# Fitting a minibinder to a helix-turn-helix protein

How can a small protein cover a water-shy patch on another protein while also satisfying the charged and polar groups around it? That is the problem posed by this target, a helix-turn-helix protein from Weeksellaceae (possibly a single domain of it), whose helices display isoleucine, leucine and methionine among acids and amides.

Target sequence: MKLLGDILRQYRIEKGISQKDLATQIEVDYSFLCKVEKNEKKISLDKLEKIAAFMEVNYDDLKICFYSEKILNIFSKESSSFTQKTLNKLMESYNV

The starting minibinder has 83 residues in three helices: SDEAKKEYEEGIRELRELAREAREKGEEKKAIAIILKILIYVIWLLLYEKMTPEEREENRENVEKTLKNFKKARKKAREALKQ

The two are predicted to dock like this:
């Protein structure tokens, strides 16, 4: 699974959109967008919505990547075993 | 290639298609339920991809349980979009 920045870069290239044009459209600095695509800076949900609209991609897909990375980072101090057990418990809770 | 990762990637793609279908039909509650399933399994896939081969083996039982739960979730989503 790719990180959010990688996914944004992939969609942008597939749609034939330059990094400069995207930065202009969503009203951010070119340098900031470059860092976002490298996963060095975080982008806001408001800007993600504009990206989804401009690039005609599913906003839900971008939101899933955004939140999944934030949620996994909450577990960054925990072991992989603990994190996996917790995720399994959540999956079991939602299966009912 | 990694069978578990491939199964998750294919299943997440299917769930995304079902969520889009639900929204197109105006079935927002079903779409939200599917999106929540996708979120949980994407988080798990990110975790799984960060594990070393040794960690994956040590957690084999949990990985297999997660795959079973994922298969059930996919089936439920497909059934929810039928009448």
């Amino acid at each position: 699974m790719k990180l959010l920045g990688d996914i944004l870069r992939q969609y942008r290239i597939e749609k034939g959109i330059s990094q400069k044009d995207l930065a202009t459209q969503i009203e951010v600095d070119y340098s900031f967008l470059c860092k976002v695509e490298k996963n060095e800076k975080k982008i806001s949900l408001d800007k993600l919505e504009k990206i989804a609209a401009f690039m005609e991609v599913n906003y839900d897909d971008l939101k899933i990547c955004f939140y999944s990375e934030k949620i996994l980072n909450i577990f960054s101090k925990e072991s992989s075993s603990f994190t996996q057990k917790t995720l399994n418990k959540l999956m079991e809770s939602y299966n009912v | 290639s990694d069978e578990a990762k491939k199964e998750y990637e294919e299943g997440i793609r299917e769930l995304r298609e079902l969520a889009r279908e639900a929204r197109e039909k105006g079935e927002e509650k079903k779409a939200i339920a599917i999106i929540l399933k996708i979120l949980i399994y994407v988080i798990w896939l990110l975790l799984y991809e960060k594990m070393t081969p040794e960690e994956r083996e040590e957690n084999r039982e949990n990985v297999e349980k997660t795959l079973k739960n994922f298969k059930k979730a996919r089936k439920k989503a497909r059934e929810a979009l039928k009448q």

All structures and binding outcomes here are computed, and none comes from an experiment.

Initially, the binder's helix 2 lies against target I64, Y67, L72, L87 and M91. Helix 1 offers arginines to target D60 and D61, while helix 3 meets target Q84, N88 and E92. Each round edits the running best, which at first is the starting design. Target residues are always identified as such, and all others belong to the binder.

## Helix 2 and its flanking helices

What happens when K37Y in helix 2 is paired with N62L in helix 3? The variant is predicted to bind far more weakly and is dropped. Beforehand, K37 has no steady partner and N62 rests against target Q84. Afterwards, the binder cannot be placed with confidence, so the contacts do not reveal which of the more hydrophobic replacements is responsible.

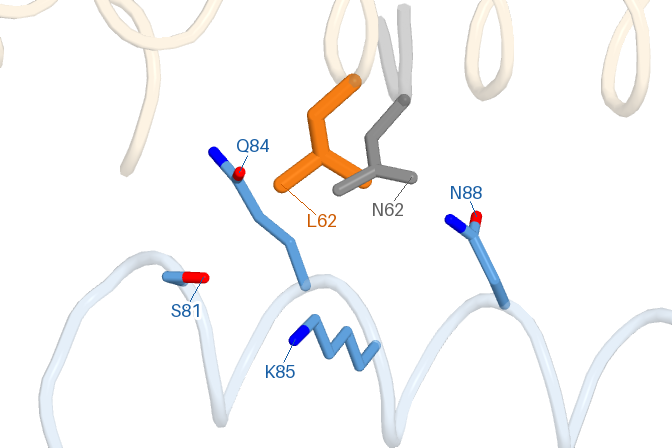
N62L near target S81, Q84, K85 and N88, with the old side chain gray, the new one orange and target residues blue. Throughout, dashed lines are the polar contacts of just the one model drawn; the description keeps to bonds found in a majority of the models.

How do R20L in helix 1 and L39V in helix 2 fare together? Predicted binding is about the same, so the starting design stays. Position 20 gives up its salt bridge to target D61, and the shorter side chain at 39 moves from target Y67 and S68 to target I64. The bridge may be dispensable, though the paired edit could mask a cost.

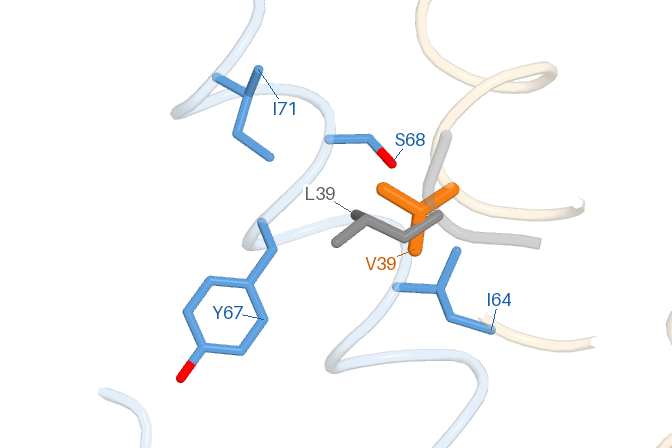
L39V among target I64, Y67, S68 and I71.

What about I35V with L47K, at opposite ends of helix 2? This design is predicted to bind much more weakly, and no reliable arrangement of the complex emerges. In the running best, I35 touches target D60 and I64, while L47 nestles among target L72, S80, T83 and Q84. Burying a charged lysine there is plausibly costly, but trimming I35 may also contribute.

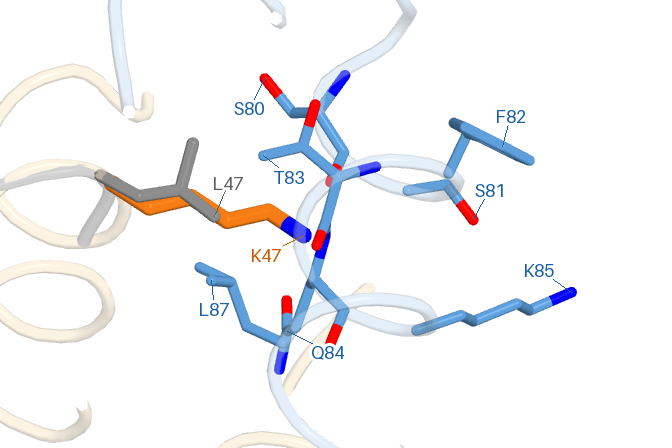
L47K, laid onto the earlier design's pose, near target S80, T83, Q84 and L87.

Does R20Y alone make a difference? Predicted binding hardly changes, and the edit is not kept. Tyrosine loses the salt bridge to target D61 and finds no steady replacement. Since leucine is tolerated here too, this arginine seems to add little, perhaps because R16 already pairs with the same acid.

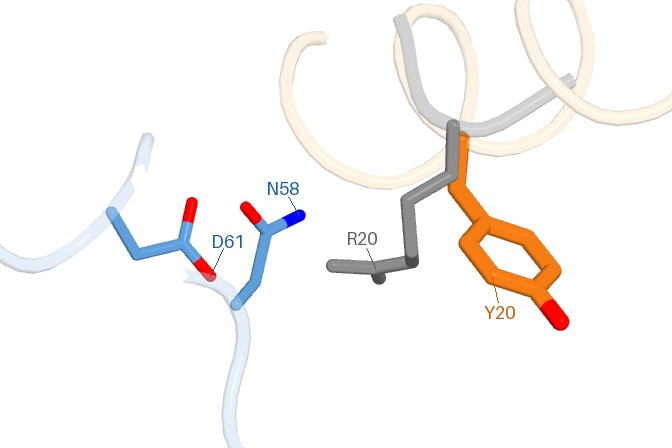
R20Y beside target N58 and D61.

What follows from combining R23Y in helix 1 with W44R in helix 2? The pair is predicted to bind far more weakly. R23 had formed a salt bridge with target D60 and W44 had leaned on target L87, but the variant's position is too uncertain to read. Removing a charge pair and putting a charge beside a leucine are both possible causes.

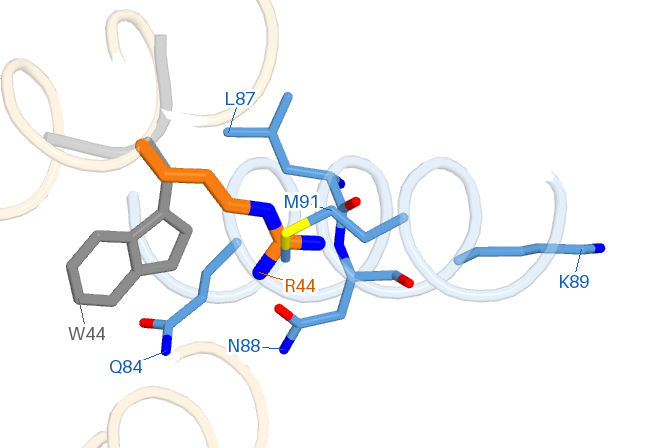
W44R, overlaid on the earlier design's pose, with target Q84, L87, N88 and M91.

How does helix 2 respond to I38S? The binder is predicted to bind more weakly, so isoleucine stays. I38 lies against target I64, whereas the serine variant has no dependable placement. A small hydroxyl side chain is probably a poor substitute in this contact between hydrocarbons.

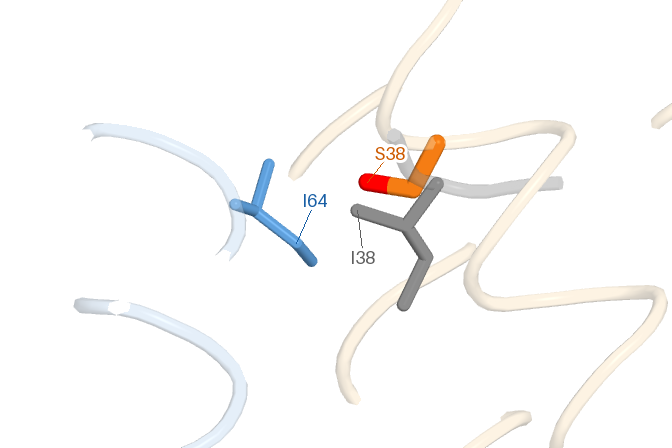
I38S next to target I64.

And if position 44 takes leucine, as W44L? The design is predicted to bind far more tightly and becomes the running best. Leucine keeps tryptophan's contact with target L87 and adds target Q84. Nearby, N62 reaches target K85 and T66 hydrogen-bonds to target Q84, although some contacts with target M1 fade. A smaller, still nonpolar side chain may let helix 3 settle closer, without the charge that arginine brought.

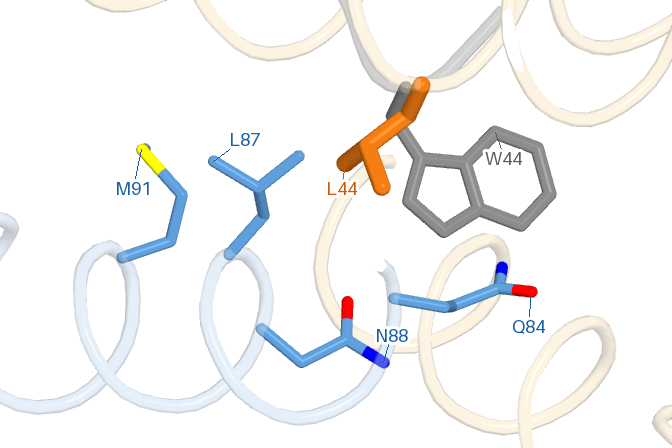
W44L among target Q84, L87, N88 and M91.

## The ends of helix 2

With L44 in place, what do I35T and E49D do? Together they yield a design predicted to bind more weakly, and neither is kept. T35 only grazes target I64, against which isoleucine had packed. D49 stays beside target M1 and adds a hydrogen bond to its backbone. The lost nonpolar contact may outweigh that bond, though the edits are not tested separately.

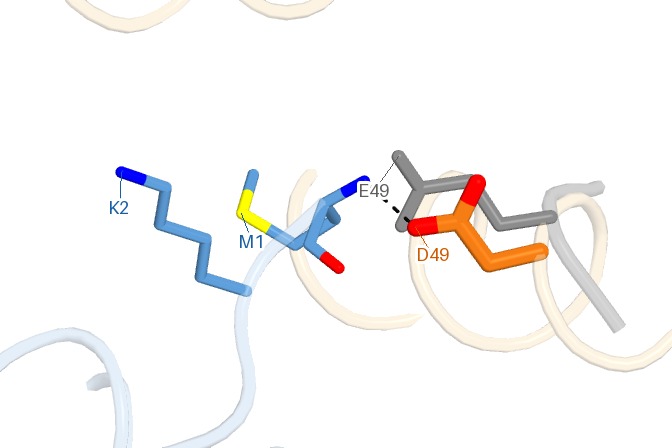
E49D beside target M1 and K2.

What is the effect of K37G with K50W? The prediction is that this variant binds much more weakly. In the running best, K37 lies against target M91 and K50 against target M1; the edited complex is too uncertain to interpret. Glycine can destabilize a helix and tryptophan can crowd its neighbours, so either could be at fault.

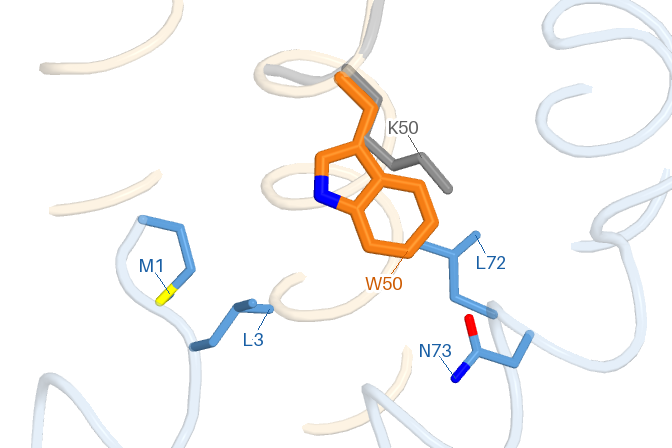
K50W near target M1, L3, L72 and N73.

## Helix 3 and the neighbouring end of helix 2

How does helix 3 take E55M and N62S? It leaves the design predicted to bind far more weakly, with no trustworthy fit to the target. E55 had only brushed target S80, but N62 had touched target Q84 and K85 and made a backbone hydrogen bond with target N88. Shortening the more engaged residue is a reasonable suspect, although methionine cannot be cleared.

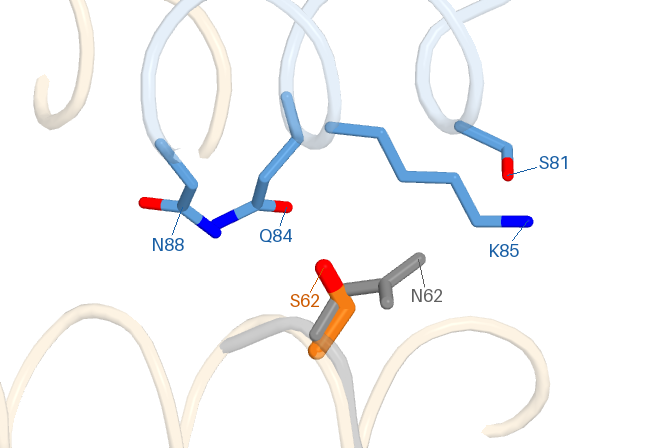
N62S, placed on the earlier design's pose, near target S81, Q84, K85 and N88.

What does N62L do on its own? The binder is predicted to bind more tightly, and L62 joins L44 in the running best. Leucine retains target Q84 and K85 and adds target S81, while the backbone hydrogen bond switches from target N88 to target Q84. It probably suits the carbon stems of these polar side chains. The first round's loss may therefore reflect K37Y, or the surroundings in which the pair was tried.

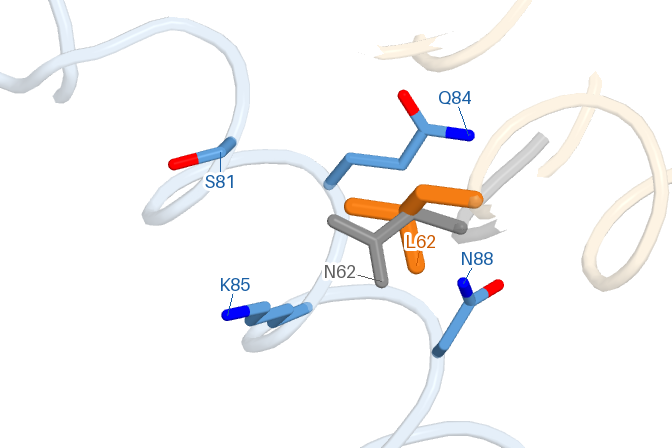
N62L against target S81, Q84, K85 and N88.

What comes of placing aromatic rings late in helix 2, with L46W and E49Y? Predicted binding is essentially unchanged, and the running best stands. W46 keeps target M1 but trades target S68 and E69 for target L72, while Y49 loses touch with target M1. The extra bulk seems to redistribute contacts without improving the fit.

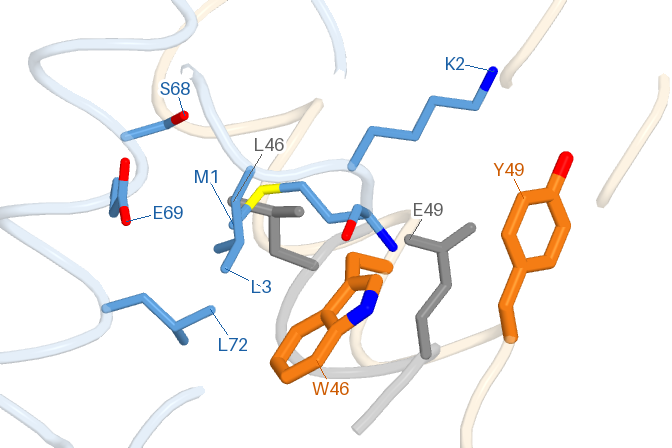
L46W and E49Y with target M1, S68, E69 and L72.

And a ring in helix 3, through N69F? This variant is predicted to bind far more weakly and cannot be positioned reliably. N69 only skims target E92, so its contacts do not explain so large a loss. Phenylalanine may be too bulky or too nonpolar for a spot beside an acid.

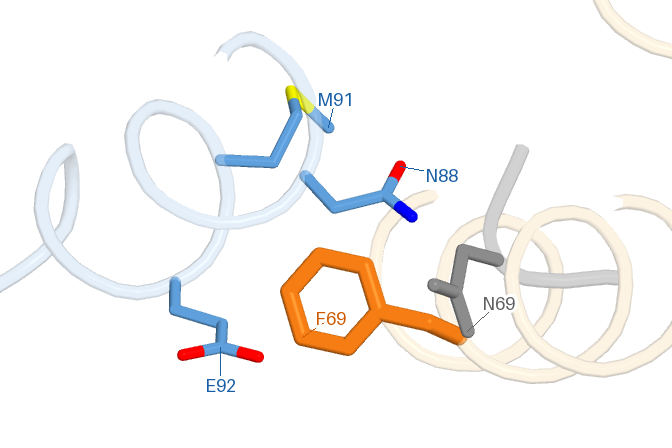
N69F near target N88, M91 and E92.

How do E55D and N59H, early in helix 3, turn out? The result is predicted to bind much more weakly, with no clear bound arrangement. In the running best, E55 now hydrogen-bonds to target S80, and N59 lightly touches target S80 and S81. Aspartate might fall short of that bond, or histidine might crowd the serines.

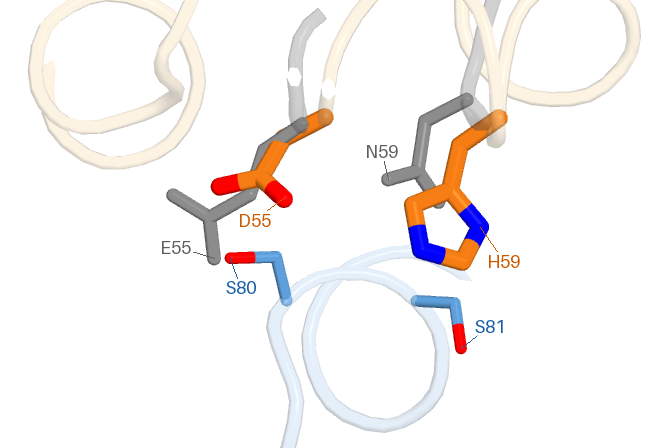
N59H and E55D, set on the earlier design's pose, beside target S80 and S81.

## The middle of helix 2

What if L39V returns, this time with L46Q? The design is predicted to bind more tightly, and both edits are carried forward. V39 keeps target Y67 and S68 while exchanging target I71 for target I64. Q46 holds target M1 but releases target S68 and E69. Elsewhere, K65 gains a salt bridge to target E92. The binder may be seating itself differently, but neither edit earns the credit alone, especially as L39V brought no gain alongside R20L.

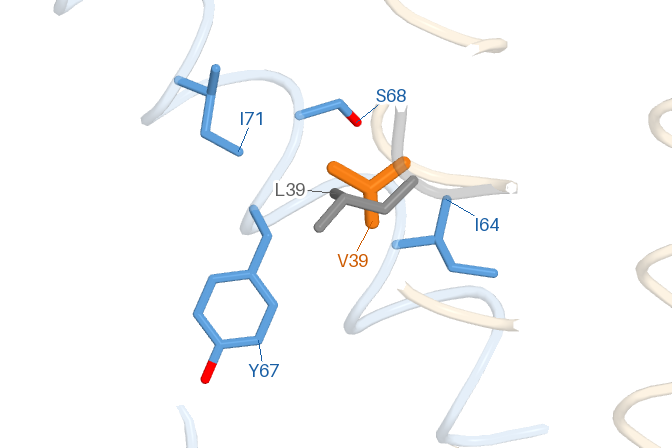
L39V with target I64, Y67, S68 and I71.

Does removing a single carbon through I40V matter? Binding is predicted to stay about level, so I40 remains. Valine keeps target M91 but loses target L87, and farther away K76 picks up target V96. A slightly smaller nonpolar side chain appears adequate here.

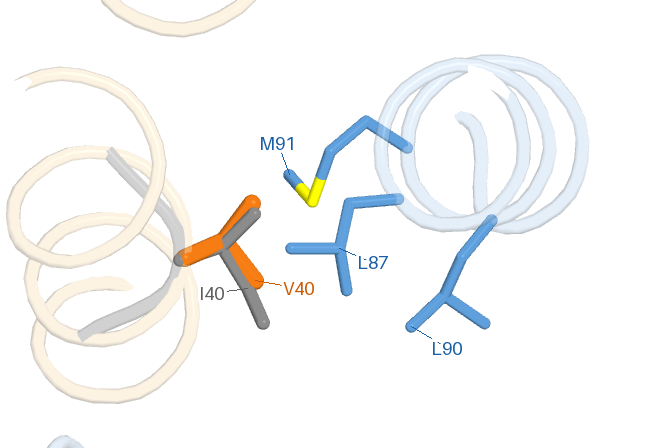
I40V beside target L87, L90 and M91.

## Around the target's C-terminal end

What happens with A33G and K37Y, a turn apart on helix 2? This pair is predicted to bind more tightly and enters the running best. Like the alanine before it, G33 only grazes target Y94 and V96. Y37 keeps lysine's contact with target M91, spreads onto target Y94 and V96, and hydrogen-bonds to the latter's backbone. Its ring and hydroxyl seem well suited to this mixed surface. Because K37Y also featured in the first round's loss, it may need room made by G33 or by the intervening edits; no variant isolates it.

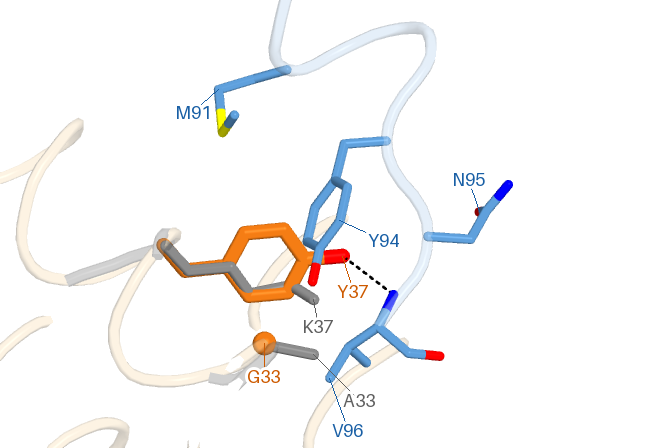
K37Y and A33G near target M91, Y94, N95 and V96.

How does R23Y in helix 1 fare with N69T in helix 3? The variant is predicted to bind far more weakly and is set aside. Y23 scarcely reaches target D60, losing the salt bridge, though it also removes a positive charge near target K63. T69 touches target M91 but lacks the hydrogen bonds that N69 now makes to target N88 and E92. Either loss of polar pairing could account for the drop.

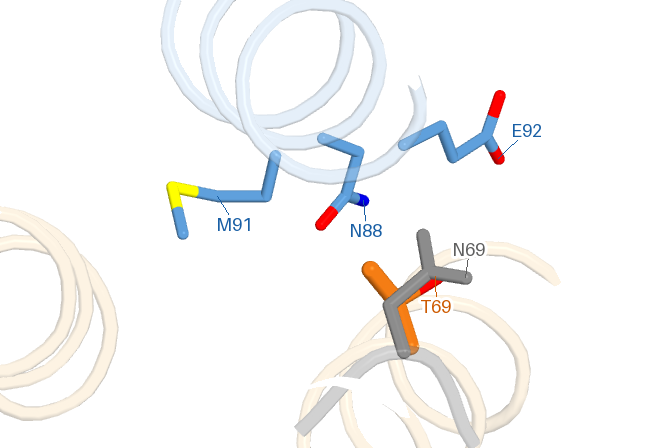
N69T among target N88, M91 and E92.

## The whole interface

The overall best design carries A33G, K37Y, L39V, W44L, L46Q and N62L. It has a confidently modelled interface and is predicted to bind far more tightly than the start.

Its sequence is: SDEAKKEYEEGIRELRELAREAREKGEEKKAIGIILYIVIYVILLQLYEKMTPEEREENRELVEKTLKNFKKARKKAREALKQ

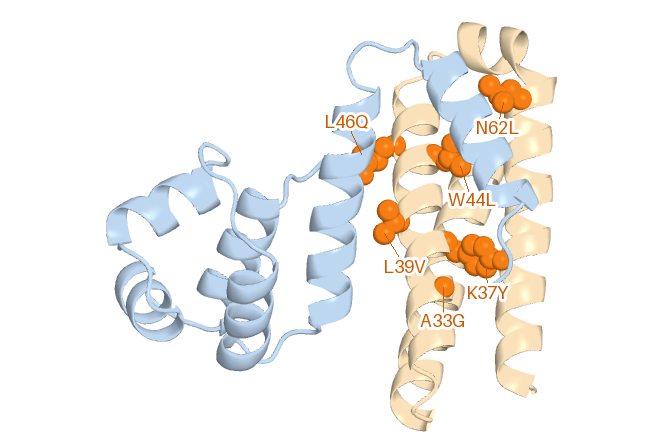
The final complex, with the target pale blue, the binder pale orange and side chains that differ from the start as orange spheres.

What does this target want from a binder? The predictions favor a nonpolar face of moderate bulk on helix 2: I35, I38 and V39 around target I64; I40, I43 and L44 against target L87; and L47 beside target L72. Leucine in place of tryptophan at 44 is the largest gain from a single edit. Leucine is also favored at 62, along target Q84 and K85. Y37 is supported only together with G33, and V39 together with Q46.

Around that face, the favored design matches polar groups. R16 and R23 meet target D61 and D60 respectively, K65 pairs with target E92, and T66 and N69 hydrogen-bond to target N88. Position 20 appears free to vary.

The predictions argue directly against serine at 38 and phenylalanine at 69. With less certainty, since the edits came in pairs, they also discourage positive charges at 44 and 47, smaller side chains at 35 and 62, and replacing R23 or E55.